# Designing a minibinder for a glutaredoxin domain-containing protein

The target is a glutaredoxin domain-containing protein from *Phaeovulum* sp.

Target sequence: MATTKIDIYTRPGCGYCVAAKRLLVQHNLPFKEYDLSIPEHADALHQRAPQARTVPQIFVGALHIGGFDNLNQKLSGRQDKPQ

Starting binder: MSKEKMEKLMRLFIKAIKQGIHDNDAFEKMAKKEGFTEKDVKDLYKNMEENPDYFDKFMKENL

Structure prediction before any mutation:
Amino acid sequence: MATTKIDIYTRPGCGYCVAAKRLLVQHNLPFKEYDLSIPEHADALHQRAPQARTVPQIFVGALHIGGFDNLNQKLSGRQDKPQ
Amino acid sequence: MSKEKMEKLMRLFIKAIKQGIHDNDAFEKMAKKEGFTEKDVKDLYKNMEENPDYFDKFMKENL
């Protein structure tokens, strides 16, 4: 089974970061969390998305999909598709 | 914070998501309008982190 690497950049005390992680778990989507209080992680986010100013920030492979709203919308579209 | 107050704030968080509110500052302002304090919001976030199964169930039932 091919798996797509998902990276999520977070900060402590971020409710939408927690919600994003729970949403990924609910959809059985494995991810790697990068805490921005660690300078190496902050540097990596800046390189990948120099214009990002909020958390969470989510990547699917090399693709920057955005924050919680972008993740929720993408996943909701998959769940809400009419039969 | 009481269980009832926590659940009310959690329902407010879900409501915010449904309304397209995805900014921590915007949610805090929304919560303050409903009578919740900044500490109440921090307690919510801590509870979400410490009790993820409860939060997951609540999201599933309300989303």

Every binding outcome here is computed from a predicted structure, and neither the structures nor the outcomes are measured.

## The binder's helical face

Does the variant with binder changes I17V, E49N and D56P outperform the starting design? No, it is predicted to underperform. Originally, I17 rests against target Y16 and F68, E49 meets target V18, and D56 forms a salt bridge with target R22. The variant cannot be placed reliably on the target. Proline removes the charge and may disturb helix 4, but this trial cannot separate the three changes.

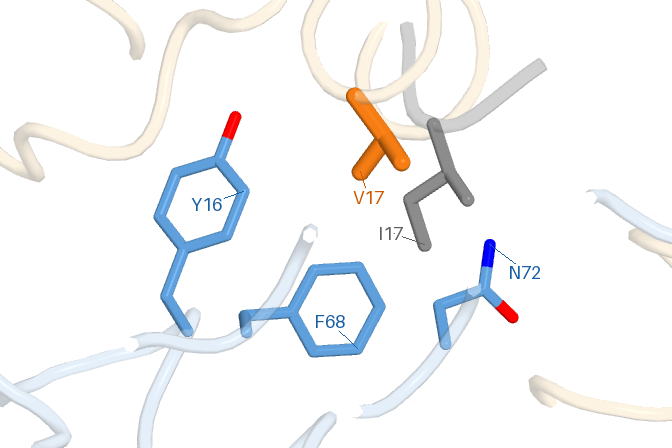
I17V near target Y16, F68 and N72, with the old side chain gray, the new one orange and target residues blue. These views use one predicted model apiece and draw its polar contacts as dashes; the description keeps to bonds found in a majority of the models.

Is the P52R and D56E variant a stronger binder than the parent, meaning the best design so far? No, it is predicted to be far weaker. Both original residues lie in helix 4 against target R22, and no dependable binding arrangement emerges without them. The new arginine might repel R22, while the longer glutamate might misalign the salt bridge.

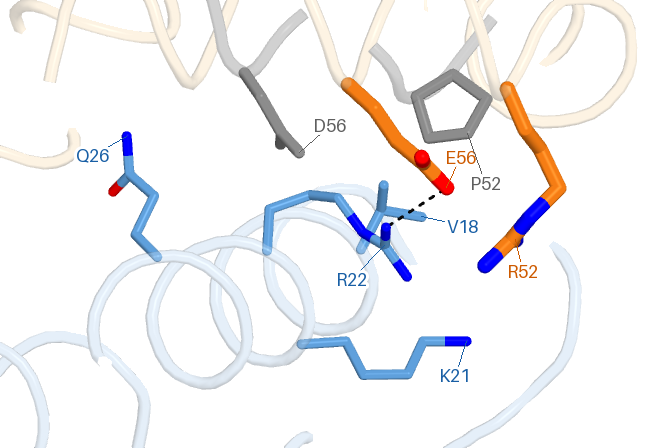
D56E and P52R near target V18, K21, R22 and Q26.

What is the likely effect of F27Y, P52K and M59E? A large loss in predicted binding. In the parent, these positions touch target Y16, R22 and L23, respectively. The variant's contacts are uncertain, but lysine beside an arginine and glutamate beside a leucine are both plausible mismatches.

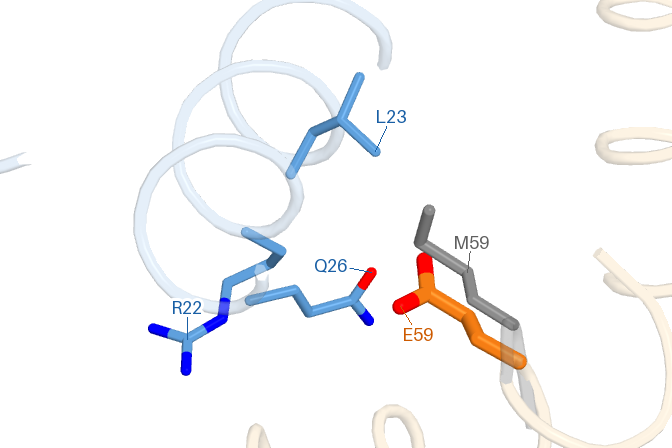
M59E, laid onto the parent's pose, near target R22, L23 and Q26.

Would F13G, E49D and F55I make the binder bind any differently? Yes, far more weakly in the prediction. Binder F13 in helix 1 covers target G15, Y16 and A19, E49 meets target V18, and F55 lies against target A19 and R22. The variant has no trustworthy placement. Removing two aromatic rings probably costs much of the nonpolar contact, and glycine may also loosen the helix.

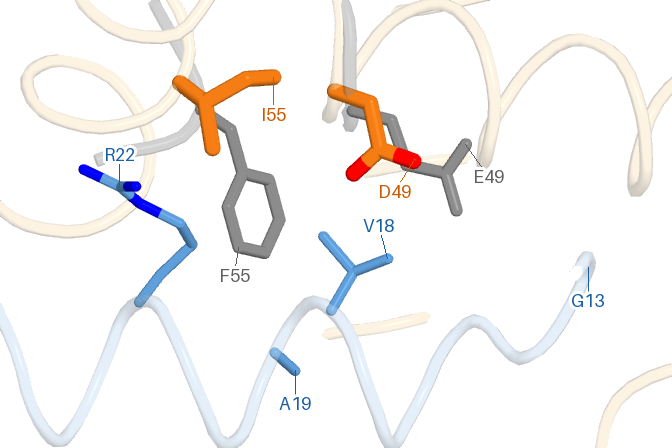
E49D and F55I, laid onto the parent's pose, near target G13, V18, A19 and R22.

## The target backbone at G15 and Y16

Is it fair to say that N24D outperforms the parent? Yes, it is predicted to bind better, and it becomes the new parent. N24, in binder helix 2, hydrogen bonds to the backbone of target G15. D24 bonds to the backbones of both G15 and Y16 and also touches target C14. G15 and Y16 begin a helix, where exposed backbone NH groups typically welcome a negative charge. That likely explains the advantage of aspartate over the similarly sized asparagine.

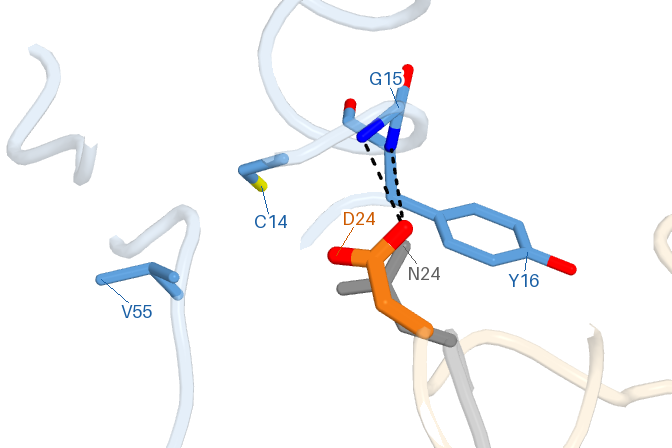
N24D near target C14, G15, Y16 and V55.

## The binder's loop and nonpolar contacts

Do H22R, D23E and M59F make a stronger binder? No, the predicted binding is weaker. In the loop, the binder's new arginine forms a salt bridge with target D69 but gives up histidine's contact with target Y16, while E23 reaches target T54. In helix 4, M59 had rested on target L23, whereas F59 only grazes target Q26. The lost packing may outweigh the new salt bridge.

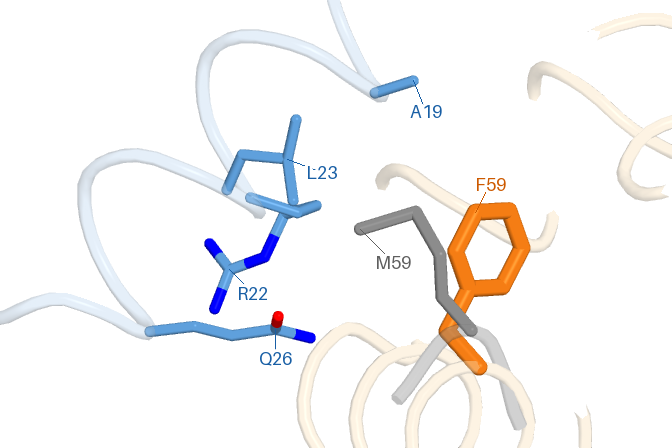
M59F near target A19, R22, L23 and Q26.

What is likely to come of pairing E49I with M59F? A large drop in computed binding. I49 in helix 3 touches target V18, as glutamate did, while F59 again loses target L23 and now just brushes target A19. A rigid ring may be unable to follow methionine's path to L23, although neither trial tests M59F alone.

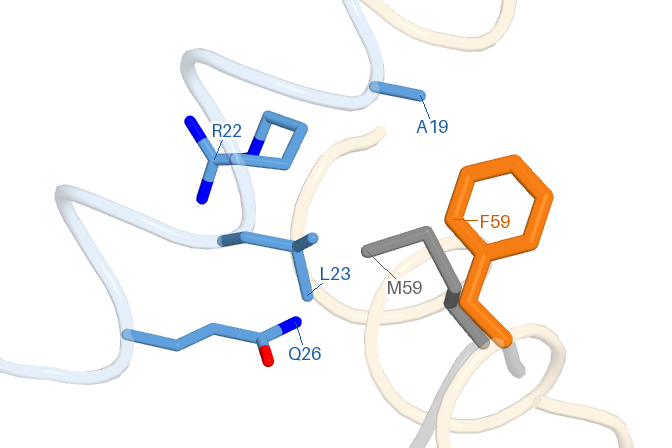
M59F in this variant, with target A19, R22, L23 and Q26.

Would F13L alone alter binding? Yes, it is predicted to weaken it. Leucine keeps the contact with target Y16 but loses G15 and A19, and binder Y45 also loses its contact with target C14. Being nonpolar seems insufficient here, since the flat phenyl ring spans a patch that the smaller, branched side chain does not.

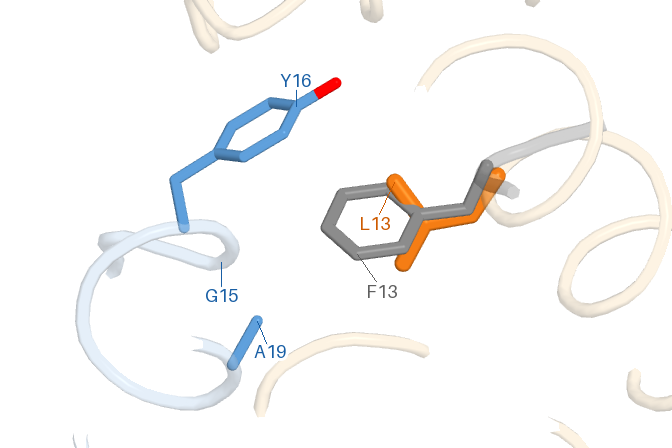
F13L near target G15, Y16 and A19.

Does a variant with H22S, D23H and Y45F outperform the parent? Yes, in the prediction it does, and all three changes carry forward. Binder S22 keeps target D69 but releases Y16, and H23 settles against target T54, where aspartate had only skimmed Y16. F45 retains target G15 but not C14. Elsewhere, binder E49 gains a hydrogen bond to the backbone of target G13, while binder F13 loses target G15. The new T54 contact and hydrogen bond may help, but no single change can take the credit.

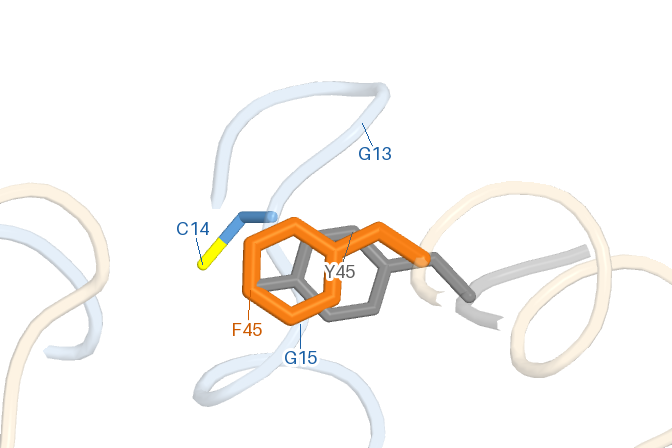
Y45F near target G13, C14 and G15.

Is the A26E and F55M variant a stronger binder than this parent? Yes, it is modelled as stronger, and both changes are kept. Binder position 26 has no stable target contact before or after. M55 touches target A19 and R22, as phenylalanine did, and binder F13 regains target G15. Flexible methionine may let the neighboring side chains settle, though an indirect effect of E26 is also possible.

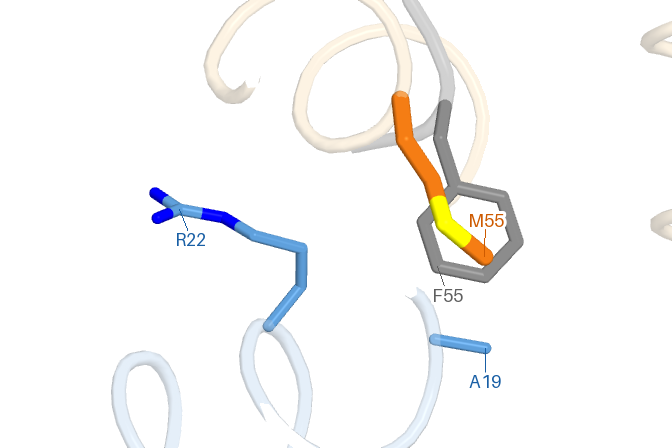
F55M near target A19 and R22.

## Around the target's G15 to R22 helix

What should be expected from F13Y, E49D and L63M? A large loss in modelled binding. Binder Y13 hydrogen bonds to the backbones of target G15 and Y16 but loses A19. D49 keeps its bond to target G13 but no longer reaches V18, and M63 makes only glancing contacts. Binder M55 gains target V18, while D24 loses target C14. The tyrosine hydroxyl may compete with D24 for the same stretch of backbone, so its extra hydrogen bonds need not be a net gain.

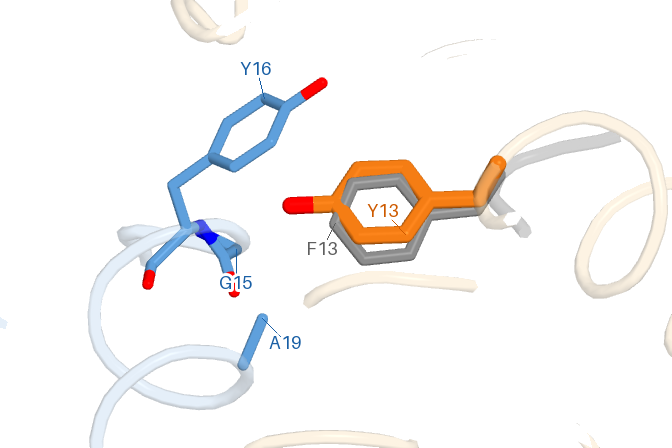
F13Y near target G15, Y16 and A19.

Would F45L and M48W, both in helix 3, change how the binder holds the target? Yes, the predicted hold is far weaker. L45 touches target G13 as well as G15. W48 keeps target V18 but trades G15 for A19 and R22. Meanwhile, binder E49 loses its bond to target G13, M55 loses target A19, and M59 loses target R22. The bulky tryptophan appears to make its contacts at its neighbors' expense, though F45L may contribute.

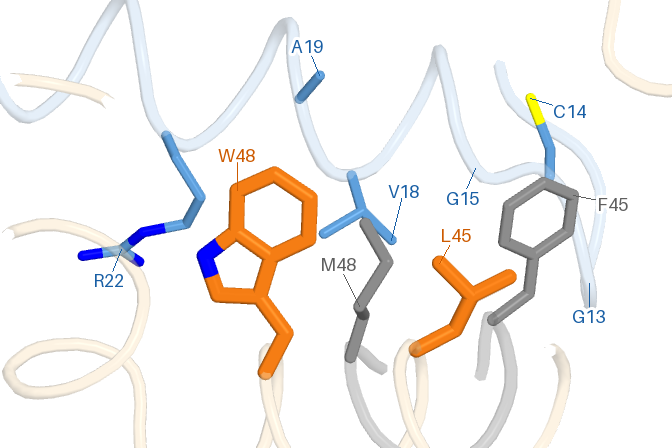
M48W and F45L near target G13, C14, G15, V18, A19 and R22.

Can the F13M and I21M variant be said to outperform the parent? No, its predicted binding falls far short. Binder position 21 keeps its hydrogen bond to target Y16, which comes from the backbone and needs no particular side chain. M13 touches target G15 and Y16 but misses A19. This again suggests that the phenyl ring matters, without ruling out a cost from I21M.

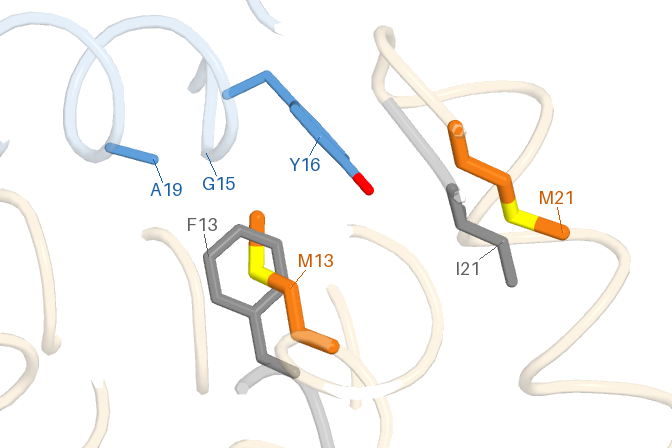
F13M and I21M near target G15, Y16 and A19.

Do S22A, M48I and D53A give a stronger binder? No, predicted binding is about the same, and the parent stays. Binder position 22 keeps target D69 but loses F68, position 48 keeps target V18 but loses G15, and the salt bridge from D53 to target R22 disappears. These contacts may be dispensable, or their loss may be offset by something the contacts do not reveal.

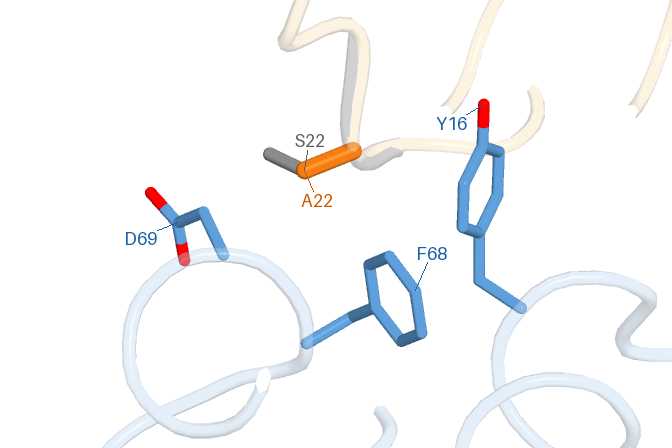
S22A near target Y16, F68 and D69.

What is the likely effect of F13W on its own? Predicted binding falls sharply. Tryptophan touches target Y16 and A19 but loses G15, while binder M59 gains target A19. Aromatic character alone is evidently not enough, and the larger ring probably cannot sit as closely over the target's glycine.

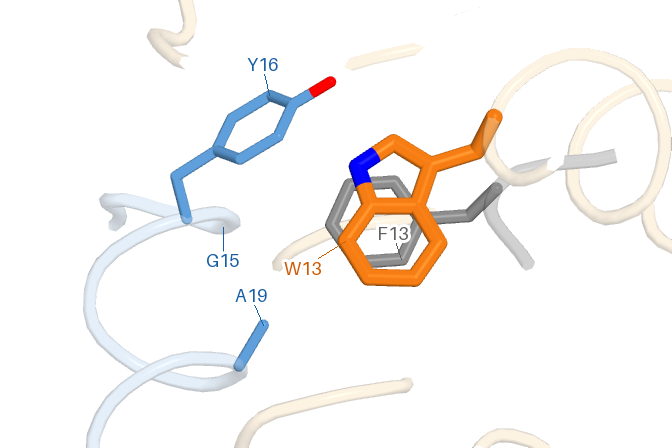
F13W near target G15, Y16 and A19.

Would D24H make any difference? Yes, the binder is expected to bind far more weakly. Histidine only brushes target Y16, losing the contact with target C14 and the hydrogen bonds to the G15 and Y16 backbones. Together with N24D, this single change suggests that the site prefers a compact, negatively charged hydrogen bond acceptor.

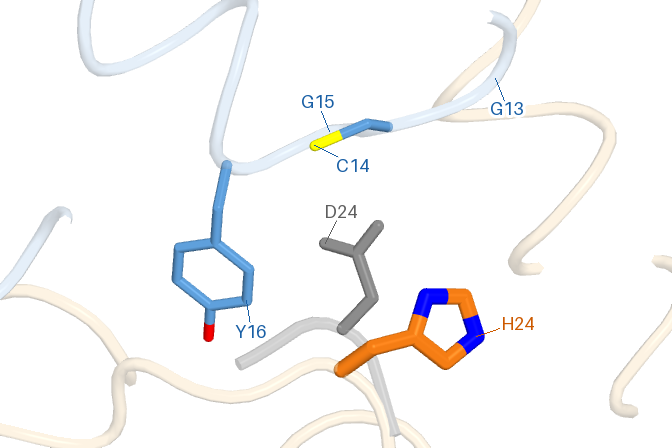
D24H near target G13, C14, G15 and Y16.

## The outer surface and the contact face

Does the variant with K29R, E34N and E38S outperform the parent? Yes, it is predicted to bind better, and it becomes the parent. None of these positions in binder helices 2 and 3 holds a steady contact with the target before or after, so the contacts do not explain the gain. An effect on the binder's fold or overall charge is possible.

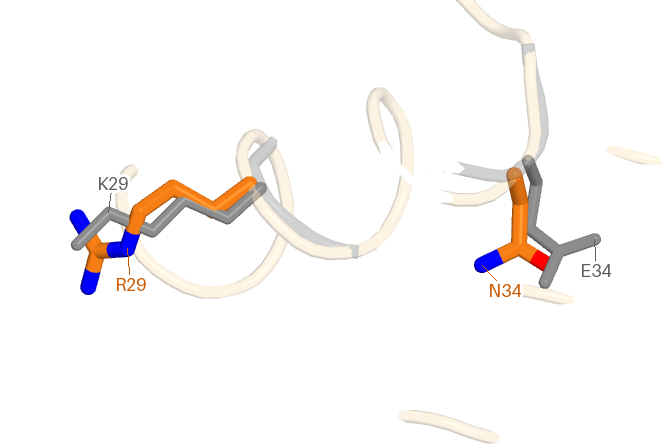
K29R and E34N, with no target residue close enough to be drawn.

Is the F13Y, S22K and M48L variant a stronger binder? No, it is computed to be far weaker. In the parent, F13 covers target G15, Y16 and A19, S22 meets target F68 and D69, and M48 meets target G15 and V18. The variant's placement is too uncertain to compare contacts. Tyrosine is a reasonable suspect given the other trials at binder position 13, but it is not isolated here.

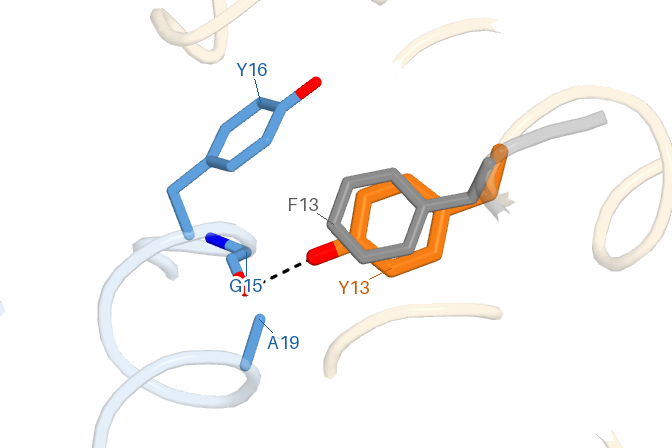
F13Y, laid onto the parent's pose, near target G15, Y16 and A19.

## The whole interface

The best design carries H22S, D23H, N24D, A26E, K29R, E34N, E38S, Y45F and F55M. It is predicted to bind far better than the starting design, and its interface is modelled with confidence.

Final binder: MSKEKMEKLMRLFIKAIKQGISHDDEFERMAKKNGFTSKDVKDLFKNMEENPDYMDKFMKENL

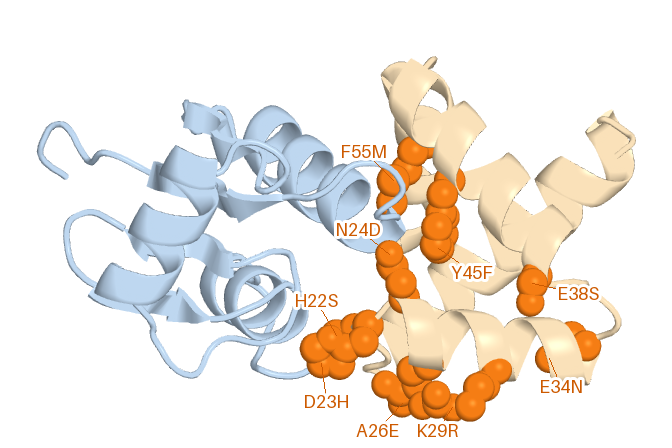
The final complex, with the target pale blue, the binder pale orange and side chains that differ from the start as orange spheres.

What does this target want from a binder? The predictions most clearly favor aspartate at binder position 24, bonding to the backbone of target G15 and Y16, and phenylalanine at binder position 13, spanning target G15, Y16 and A19. Single changes support both choices.

The surrounding preferences rest on combined changes and are less certain. Nonpolar binder residues cover the target, with I17 on Y16 and F68, F45 on G13 and G15, M48 on G15 and V18, M55 on A19, and M59 on R22, L23 and Q26. In the binder's loop, the I21 backbone bonds to target Y16, small S22 fits beside target F68 and D69, and H23 reaches target T54. Binder E49 bonds to the backbone of target G13, while P52 and the acidic D56 meet target R22.

The predictions argue against leucine or tryptophan at binder position 13 and histidine at 24. More tentatively, they disfavor other replacements for F13, large rings at 48 or 59, and a positive charge at 52. They favor keeping the existing close fit over adding a salt bridge or hydrogen bond at its expense.